Client: The target is a DUF2948 family protein from Alphaproteobacteria.

Target sequence: MTKGLKLKAQDKDDLTIISAYLQDAITIVADFNFNPNTRIFATMLNRYLWEEHKNSTNKDGKRSCQRIRTGFHFENIIRVSSYNFSHKDKQRVLELLVIDTKVLVNGNVAIDFIFAGDEVIRLEAELIEASMQDIGKPYPAACHPKHKVLDNLTE

Starting minibinder: NDPDLDPNGWYILRFSNSERLINAYKEGIRELEEDPDTSEEALDDARTLLETFIKIFGEEKLFQ

Modelled complex:
Amino acid sequence: MTKGLKLKAQDKDDLTIISAYLQDAITIVADFNFNPNTRIFATMLNRYLWEEHKNSTNKDGKRSCQRIRTGFHFENIIRVSSYNFSHKDKQRVLELLVIDTKVLVNGNVAIDFIFAGDEVIRLEAELIEASMQDIGKPYPAACHPKHKVLDNLTE
Amino acid sequence: NDPDLDPNGWYILRFSNSERLINAYKEGIRELEEDPDTSEEALDDARTLLETFIKIFGEEKLFQ
């Protein structure tokens, strides 16, 4: 029985771990969703299965690189904003590089999703509360070159 | 000119109700249901999450 990743984050260090698993994850602007009444921001990403990378050779000796649909949502979000792209550009494809956090002057946290095209989406949160959960089955994808962050985690 | 663009160059996302998100979760769950290797726990977790998001984001606008 295969079980996908299910991770929660309650602080910056937890988000750093999630950020490593989401390196090079692909999403589209149309999958960003925010409800200001419930203060929930939700998205879906196609994350690369970095944890299976070393052992992803099939029986033919070919490298089997995979992605999986991953749900990711935050609670306690009071504001969502984007830089270098408009949220109206629904068909824009984004590749996640890193999730970074800053404590703002008012004590809130800015949670920045930094994408490969210098696009940023910022969540302003009263506190960090996030959940990441794989949904769907792994599927074949192009193999990626090594990345320092995830290579260090797997070594 | 853009009412969502602030003076510092940030676009403000106010409310978004994306049927695409709900459909993406539904597609993932169908994949889990059709996969004999899926654990019952993984399937139950995914269904619970979908039910929660339908309540938050409103499914009626997303289906015929």

Consultant: The structures here are modeled, so every effect on binding is a prediction rather than a measurement.

Client: The first candidate swaps F57I in the binder's second helix. How does it compare with the start?

Consultant: It ranks about the same. F57 lies against target N33, F34, N35 and A42, while the smaller isoleucine only grazes N33. Binder L49 picks up target Q133, which may partly compensate. The starting design remains our reference, the best so far.

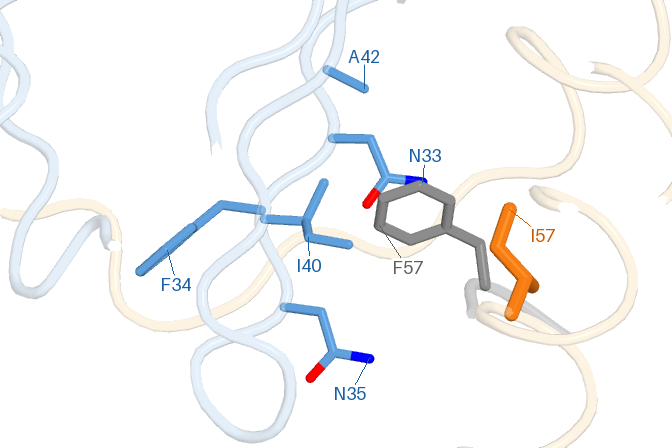
F57I near target N33, F34, N35 and A42, with the old side chain gray, the new one orange and target residues blue. Dashes in these pictures mark polar contacts in a single prediction; only those that persist from model to model count as bonds in the text.

Client: What about S16V, in the loop before the first helix?

Consultant: That is a large predicted gain, and it becomes the reference. Serine hydrogen-bonds to the backbone of target F32 and F34. Valine gives up those side-chain bonds but keeps the backbone-to-backbone bond with F34. Its branched shape may favor an extended chain there, though the contacts alone don't explain so large an effect.

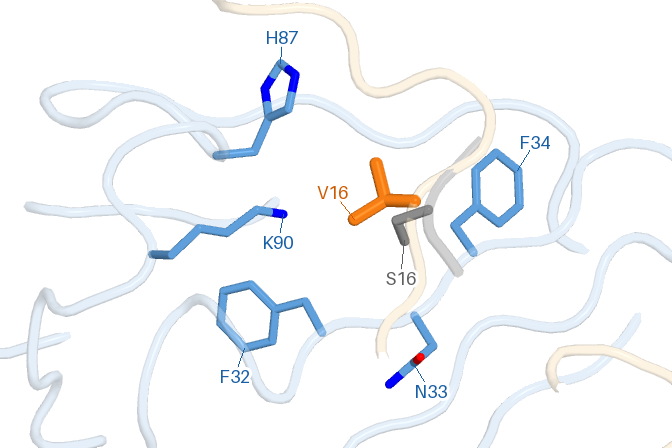
S16V with target F32, N33 and F34.

Client: With V16 in place, how does I12L do?

Consultant: The ranking is essentially unchanged. This loop isoleucine skims target R79, V80, S81 and H87, and leucine settles against R79. Reshaping a peripheral greasy side chain seems to matter little, so I12 stays.

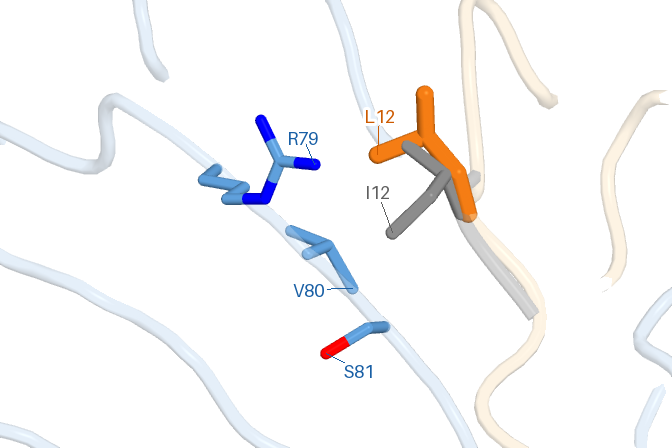
I12L beside target R79, V80 and S81.

Client: And its neighbor, with L13A?

Consultant: It ranks far worse. L13 makes a backbone hydrogen bond with target V80 and rests against V80, S81 and H87. Alanine keeps the bond but cannot reach H87, and binder F15 shifts off target N35 and P36. Leucine's bulk probably fills space that holds this loop in position.

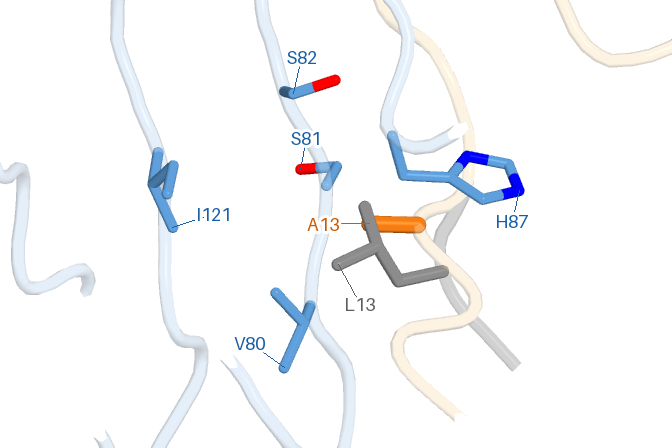
L13A with target V80, S81, S82 and H87.

Client: Suppose we combine L13H and F57H.

Consultant: The pair is predicted to destabilize the complex. H13 retains leucine's contacts and adds a hydrogen bond to target S82. H57 loses phenylalanine's broad contact with target N33, F34, N35, I40 and A42, only brushing N33. Burying a more polar group at 13 may cost more than the new bond repays, but either swap could be responsible.

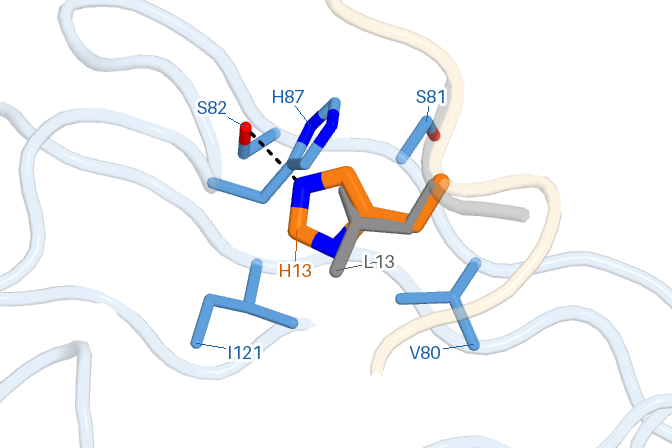
L13H with target V80, S81, S82 and H87.

Client: How about two loop swaps, D4V and V16T?

Consultant: There is no appreciable predicted change, and neither is kept. D4's salt bridge to target K88 and contact with H87 disappear, and T16 lacks valine's steady backbone bond to target F34. The contacts don't explain why this is tolerated. Threonine is branched like valine, so shape may count for more than that bond.

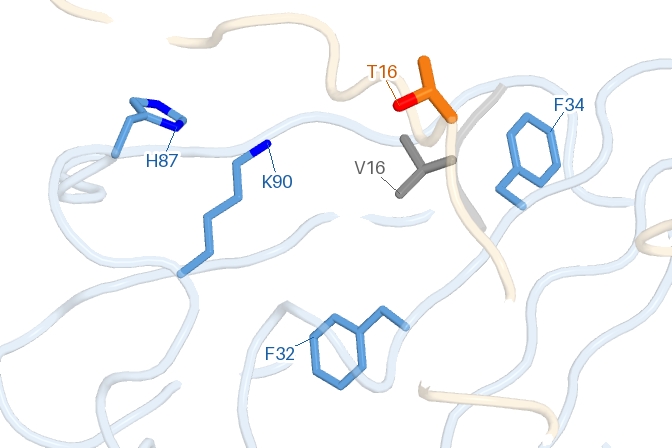
V16T near target F32, F34, H87 and K90.

Client: What does D37E do, in the loop between the helices?

Consultant: It ranks level with the reference. Aspartate just reaches target M1, and glutamate just reaches T2. The charge is the same and neither engages the target's N-terminus firmly, which fits a neutral result. We keep D37.

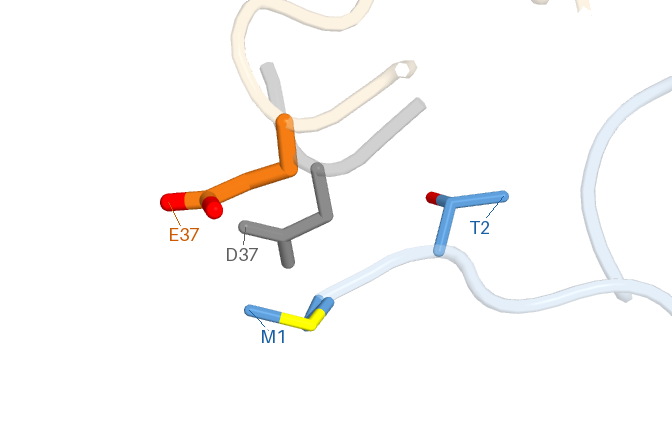
D37E beside target M1 and T2.

Client: And F53H, in the second helix?

Consultant: That gives a predicted loss. F53 sits against target A42 and H73, whereas histidine leaves both for N33. Binder L49 also moves from target H73 to Q133 and I135. A nonpolar ring likely suits this part of the target's sheet better than a smaller, polar one.

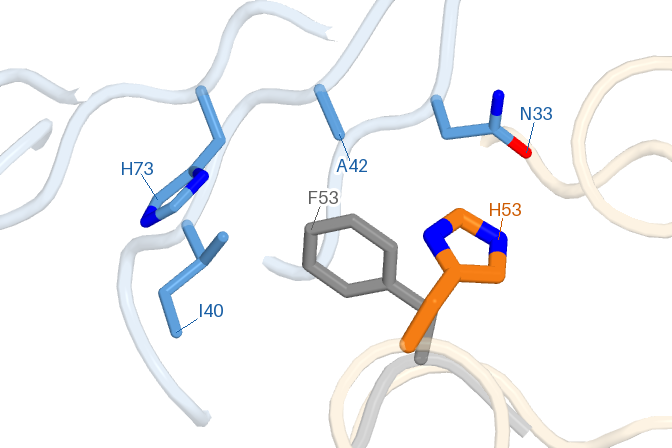
F53H with target N33, A42 and H73.

Client: Next is L13Q together with L49K.

Consultant: This candidate ranks far worse. Q13 keeps leucine's contacts and adds hydrogen bonds to target S82 and H87. In the second helix, K49 trades leucine's contact with target H73 for hydrogen bonds to S131 and Q133. Polar groups must shed water to form such bonds, so they may be poor replacements for hydrophobic contact, though we can't separate the swaps.

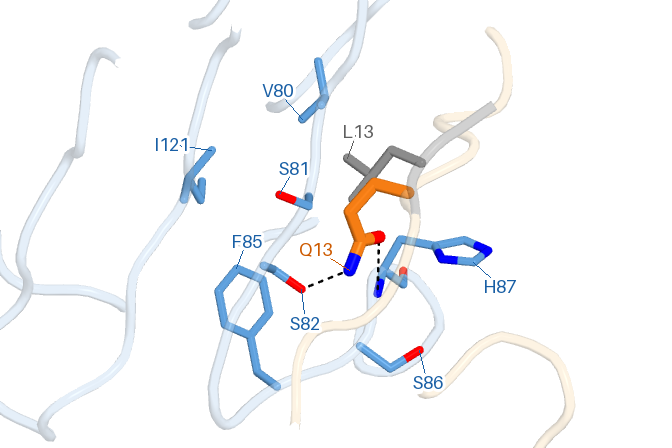
L13Q with target V80, S81, S82 and H87.

Client: What happens with L21Y in the first helix and T48S in the second?

Consultant: Together they are predicted to stabilize the complex, and both enter the reference. Y21 keeps leucine's contacts with target N33, A42, T43 and M44 and extends to D31. Nearby, binder V16 now nestles against target N33 and F34, and binder S18 against D31. Position 48 has no lasting target contact with either residue. The larger ring is the likelier cause, but no candidate isolates it.

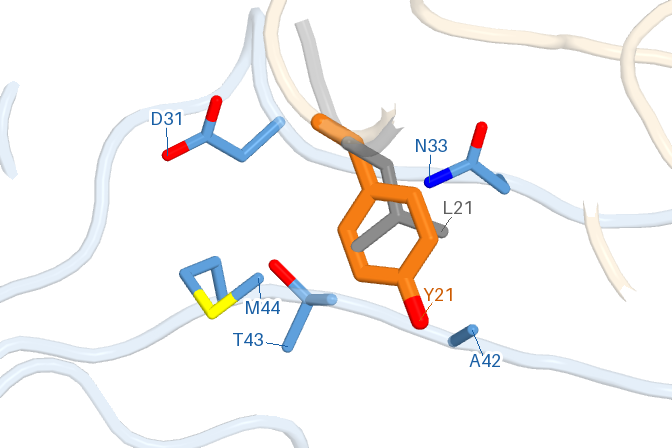
L21Y with target D31, N33, A42, T43 and M44.

Client: From that reference, what if we make L13A and Y21L?

Consultant: The predicted loss is large. A13 again falls short of target H87, L21 lacks tyrosine's contacts with target D31 and N33, and binder D4 loses its salt bridge to target K88. Since L13A was so costly earlier, this says little about tyrosine's own worth.

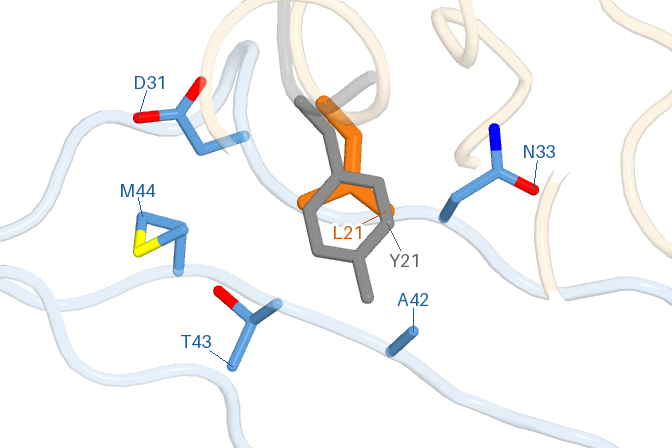
Y21L with target D31, N33, A42, T43 and M44.

Client: Then L13A alone, keeping Y21?

Consultant: It too ranks far worse. The model cannot place this binder reliably, so there are no new contacts to interpret. Y21 apparently cannot make up for removing the leucine that meets target V80, S81 and H87.

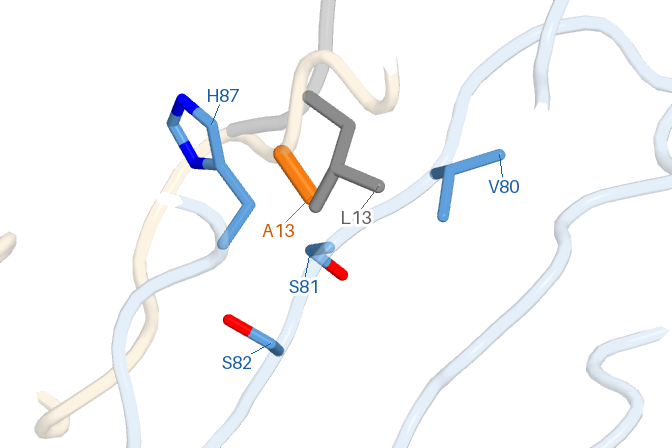
L13A with target V80, S81, S82 and H87.

Client: And L13A paired with A42K in the binder's second helix?

Consultant: Again a large predicted loss, with no trustworthy bound arrangement. In the reference, binder A42 only skims target Q133. Lysine there fails to rescue the design, and its own effect is unknown because L13A alone does similar damage.

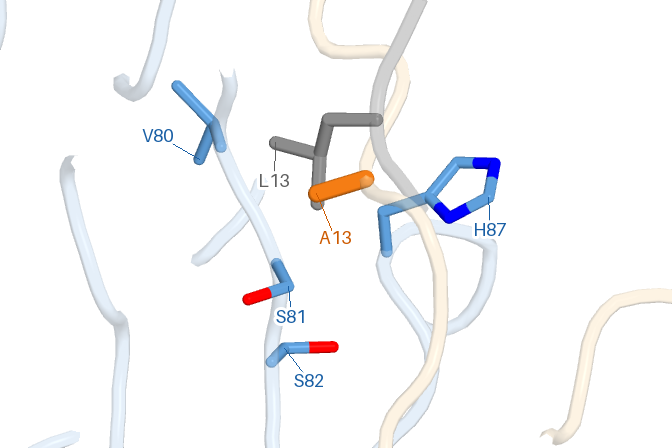
L13A in the A42K candidate, with target V80, S81, S82 and H87.

Client: How does the loop swap R14N fare with E27D in the first helix?

Consultant: They are predicted to destabilize the complex strongly. Position 14 only grazes target F34 and P36 before and after. E27 lies along target R69, which the shorter aspartate hardly reaches, and binder V16 loses its side-chain contact with target N33 and F34. Aspartate also favors helices less than glutamate does, but the contacts don't fully account for a drop this size.

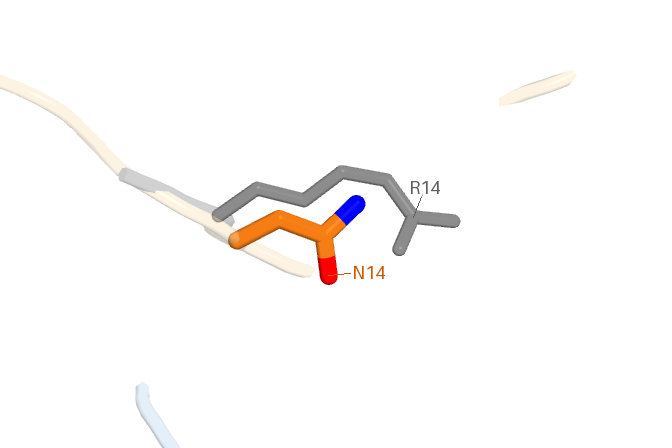
R14N, with no target residue close enough to be drawn.

Client: What about W10M in the loop and R20N in the first helix?

Consultant: That ranks far below the reference. W10 spreads over target S81, S82, Y83, V120 and R122, while methionine holds only S81 and Y83. R20 forms a salt bridge with target D31, which the short, neutral asparagine cannot. Both the broad ring and the charge pair plausibly matter, in unknown shares.

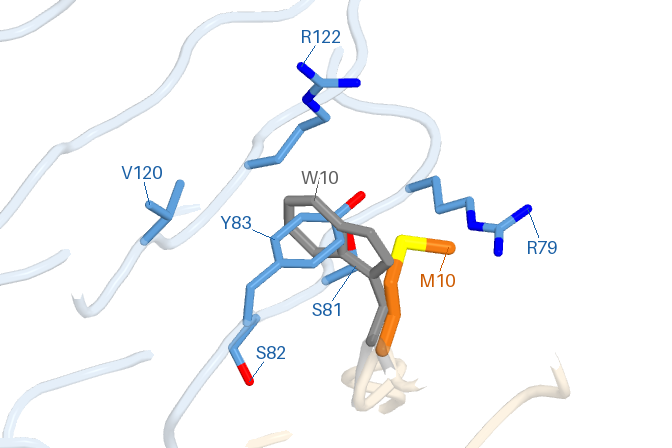
W10M with target S81, S82, Y83, V120 and R122.

Client: Now D37M with I56Q?

Consultant: A predicted loss. Position 37 stays at the fringe of target M1. I56, late in the second helix, touches target N35, T38 and I40, and its backbone hydrogen-bonds to N35. Glutamine gains a bond to T38 and still meets I40, but loses N35. I suspect position 56 prefers a nonpolar side chain, although D37M may contribute.

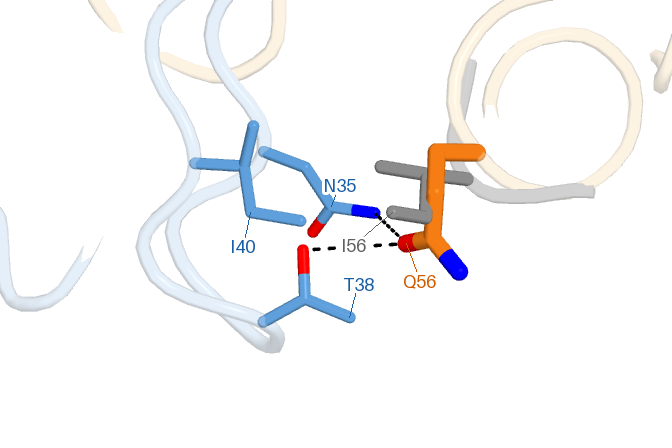
I56Q with target N35, T38 and I40.

Client: And Y25A in the first helix with A46M in the second?

Consultant: The combination ranks far worse. Y25 covers target M44 and I135, whereas alanine scarcely reaches I135. A46 only skims target Q133, and methionine extends to I135. It probably cannot replace the ring across that hydrophobic patch, though it could also be harmful itself.

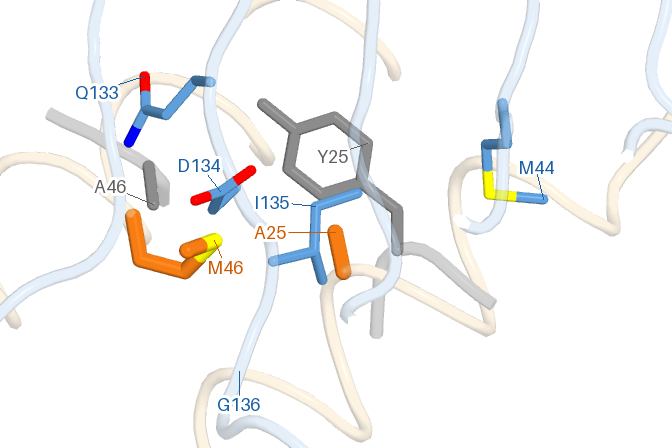
A46M and Y25A with target M44, Q133 and I135.

Client: What does D2L do, near the binder's N-terminus?

Consultant: It is predicted to destabilize the complex greatly. D2 forms a salt bridge with target K88, while leucine ends up loosely near target D100. Binder D4 also loses target H87 and K88, and binder Y11 loses target S86. The charge at position 2 seems to tether this whole stretch of loop.

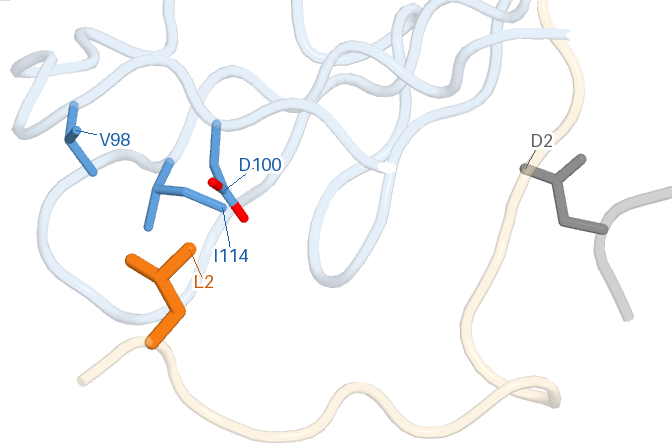
D2L, with the old binder laid onto the new pose, near target V98, D100 and I114.

Client: Which design is best overall?

Consultant: The one carrying S16V, L21Y and T48S. It ranks far better than the start, and its interface is modeled with confidence.

Final sequence: NDPDLDPNGWYILRFVNSERYINAYKEGIRELEEDPDTSEEALDDARSLLETFIKIFGEEKLFQ

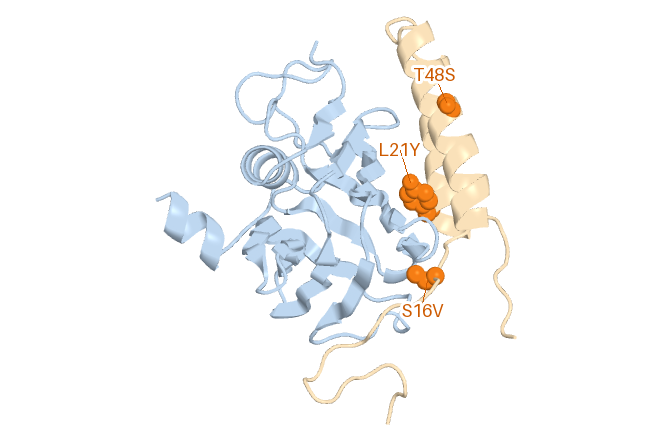
The final complex, with the target pale blue, the binder pale orange and side chains that differ from the start as orange spheres.

Client: So what does this target want from a binder?

Consultant: The predictions favor an extended loop bonded to the backbone of target V80, S82 and F34, with helices covering the neighboring sheet. Single swaps give the clearest support: an acidic residue at binder position 2 for target K88, leucine at 13 by target V80 and H87, valine over serine at 16, and phenylalanine at 53 against target H73.

Paired swaps suggest, less firmly, keeping binder W10 over target Y83 and V120, R20 and Y21 by target D31, Y25 on target M44 and I135, E27 along target R69, and I56 by target N35 and I40. Binder positions 12, 37 and 57 tolerate the conservative swaps I12L, D37E and F57I.

The predictions argue against shrinking L13, removing D2's charge, or trading hydrophobic interface side chains for polar ones, even when the replacement adds hydrogen bonds.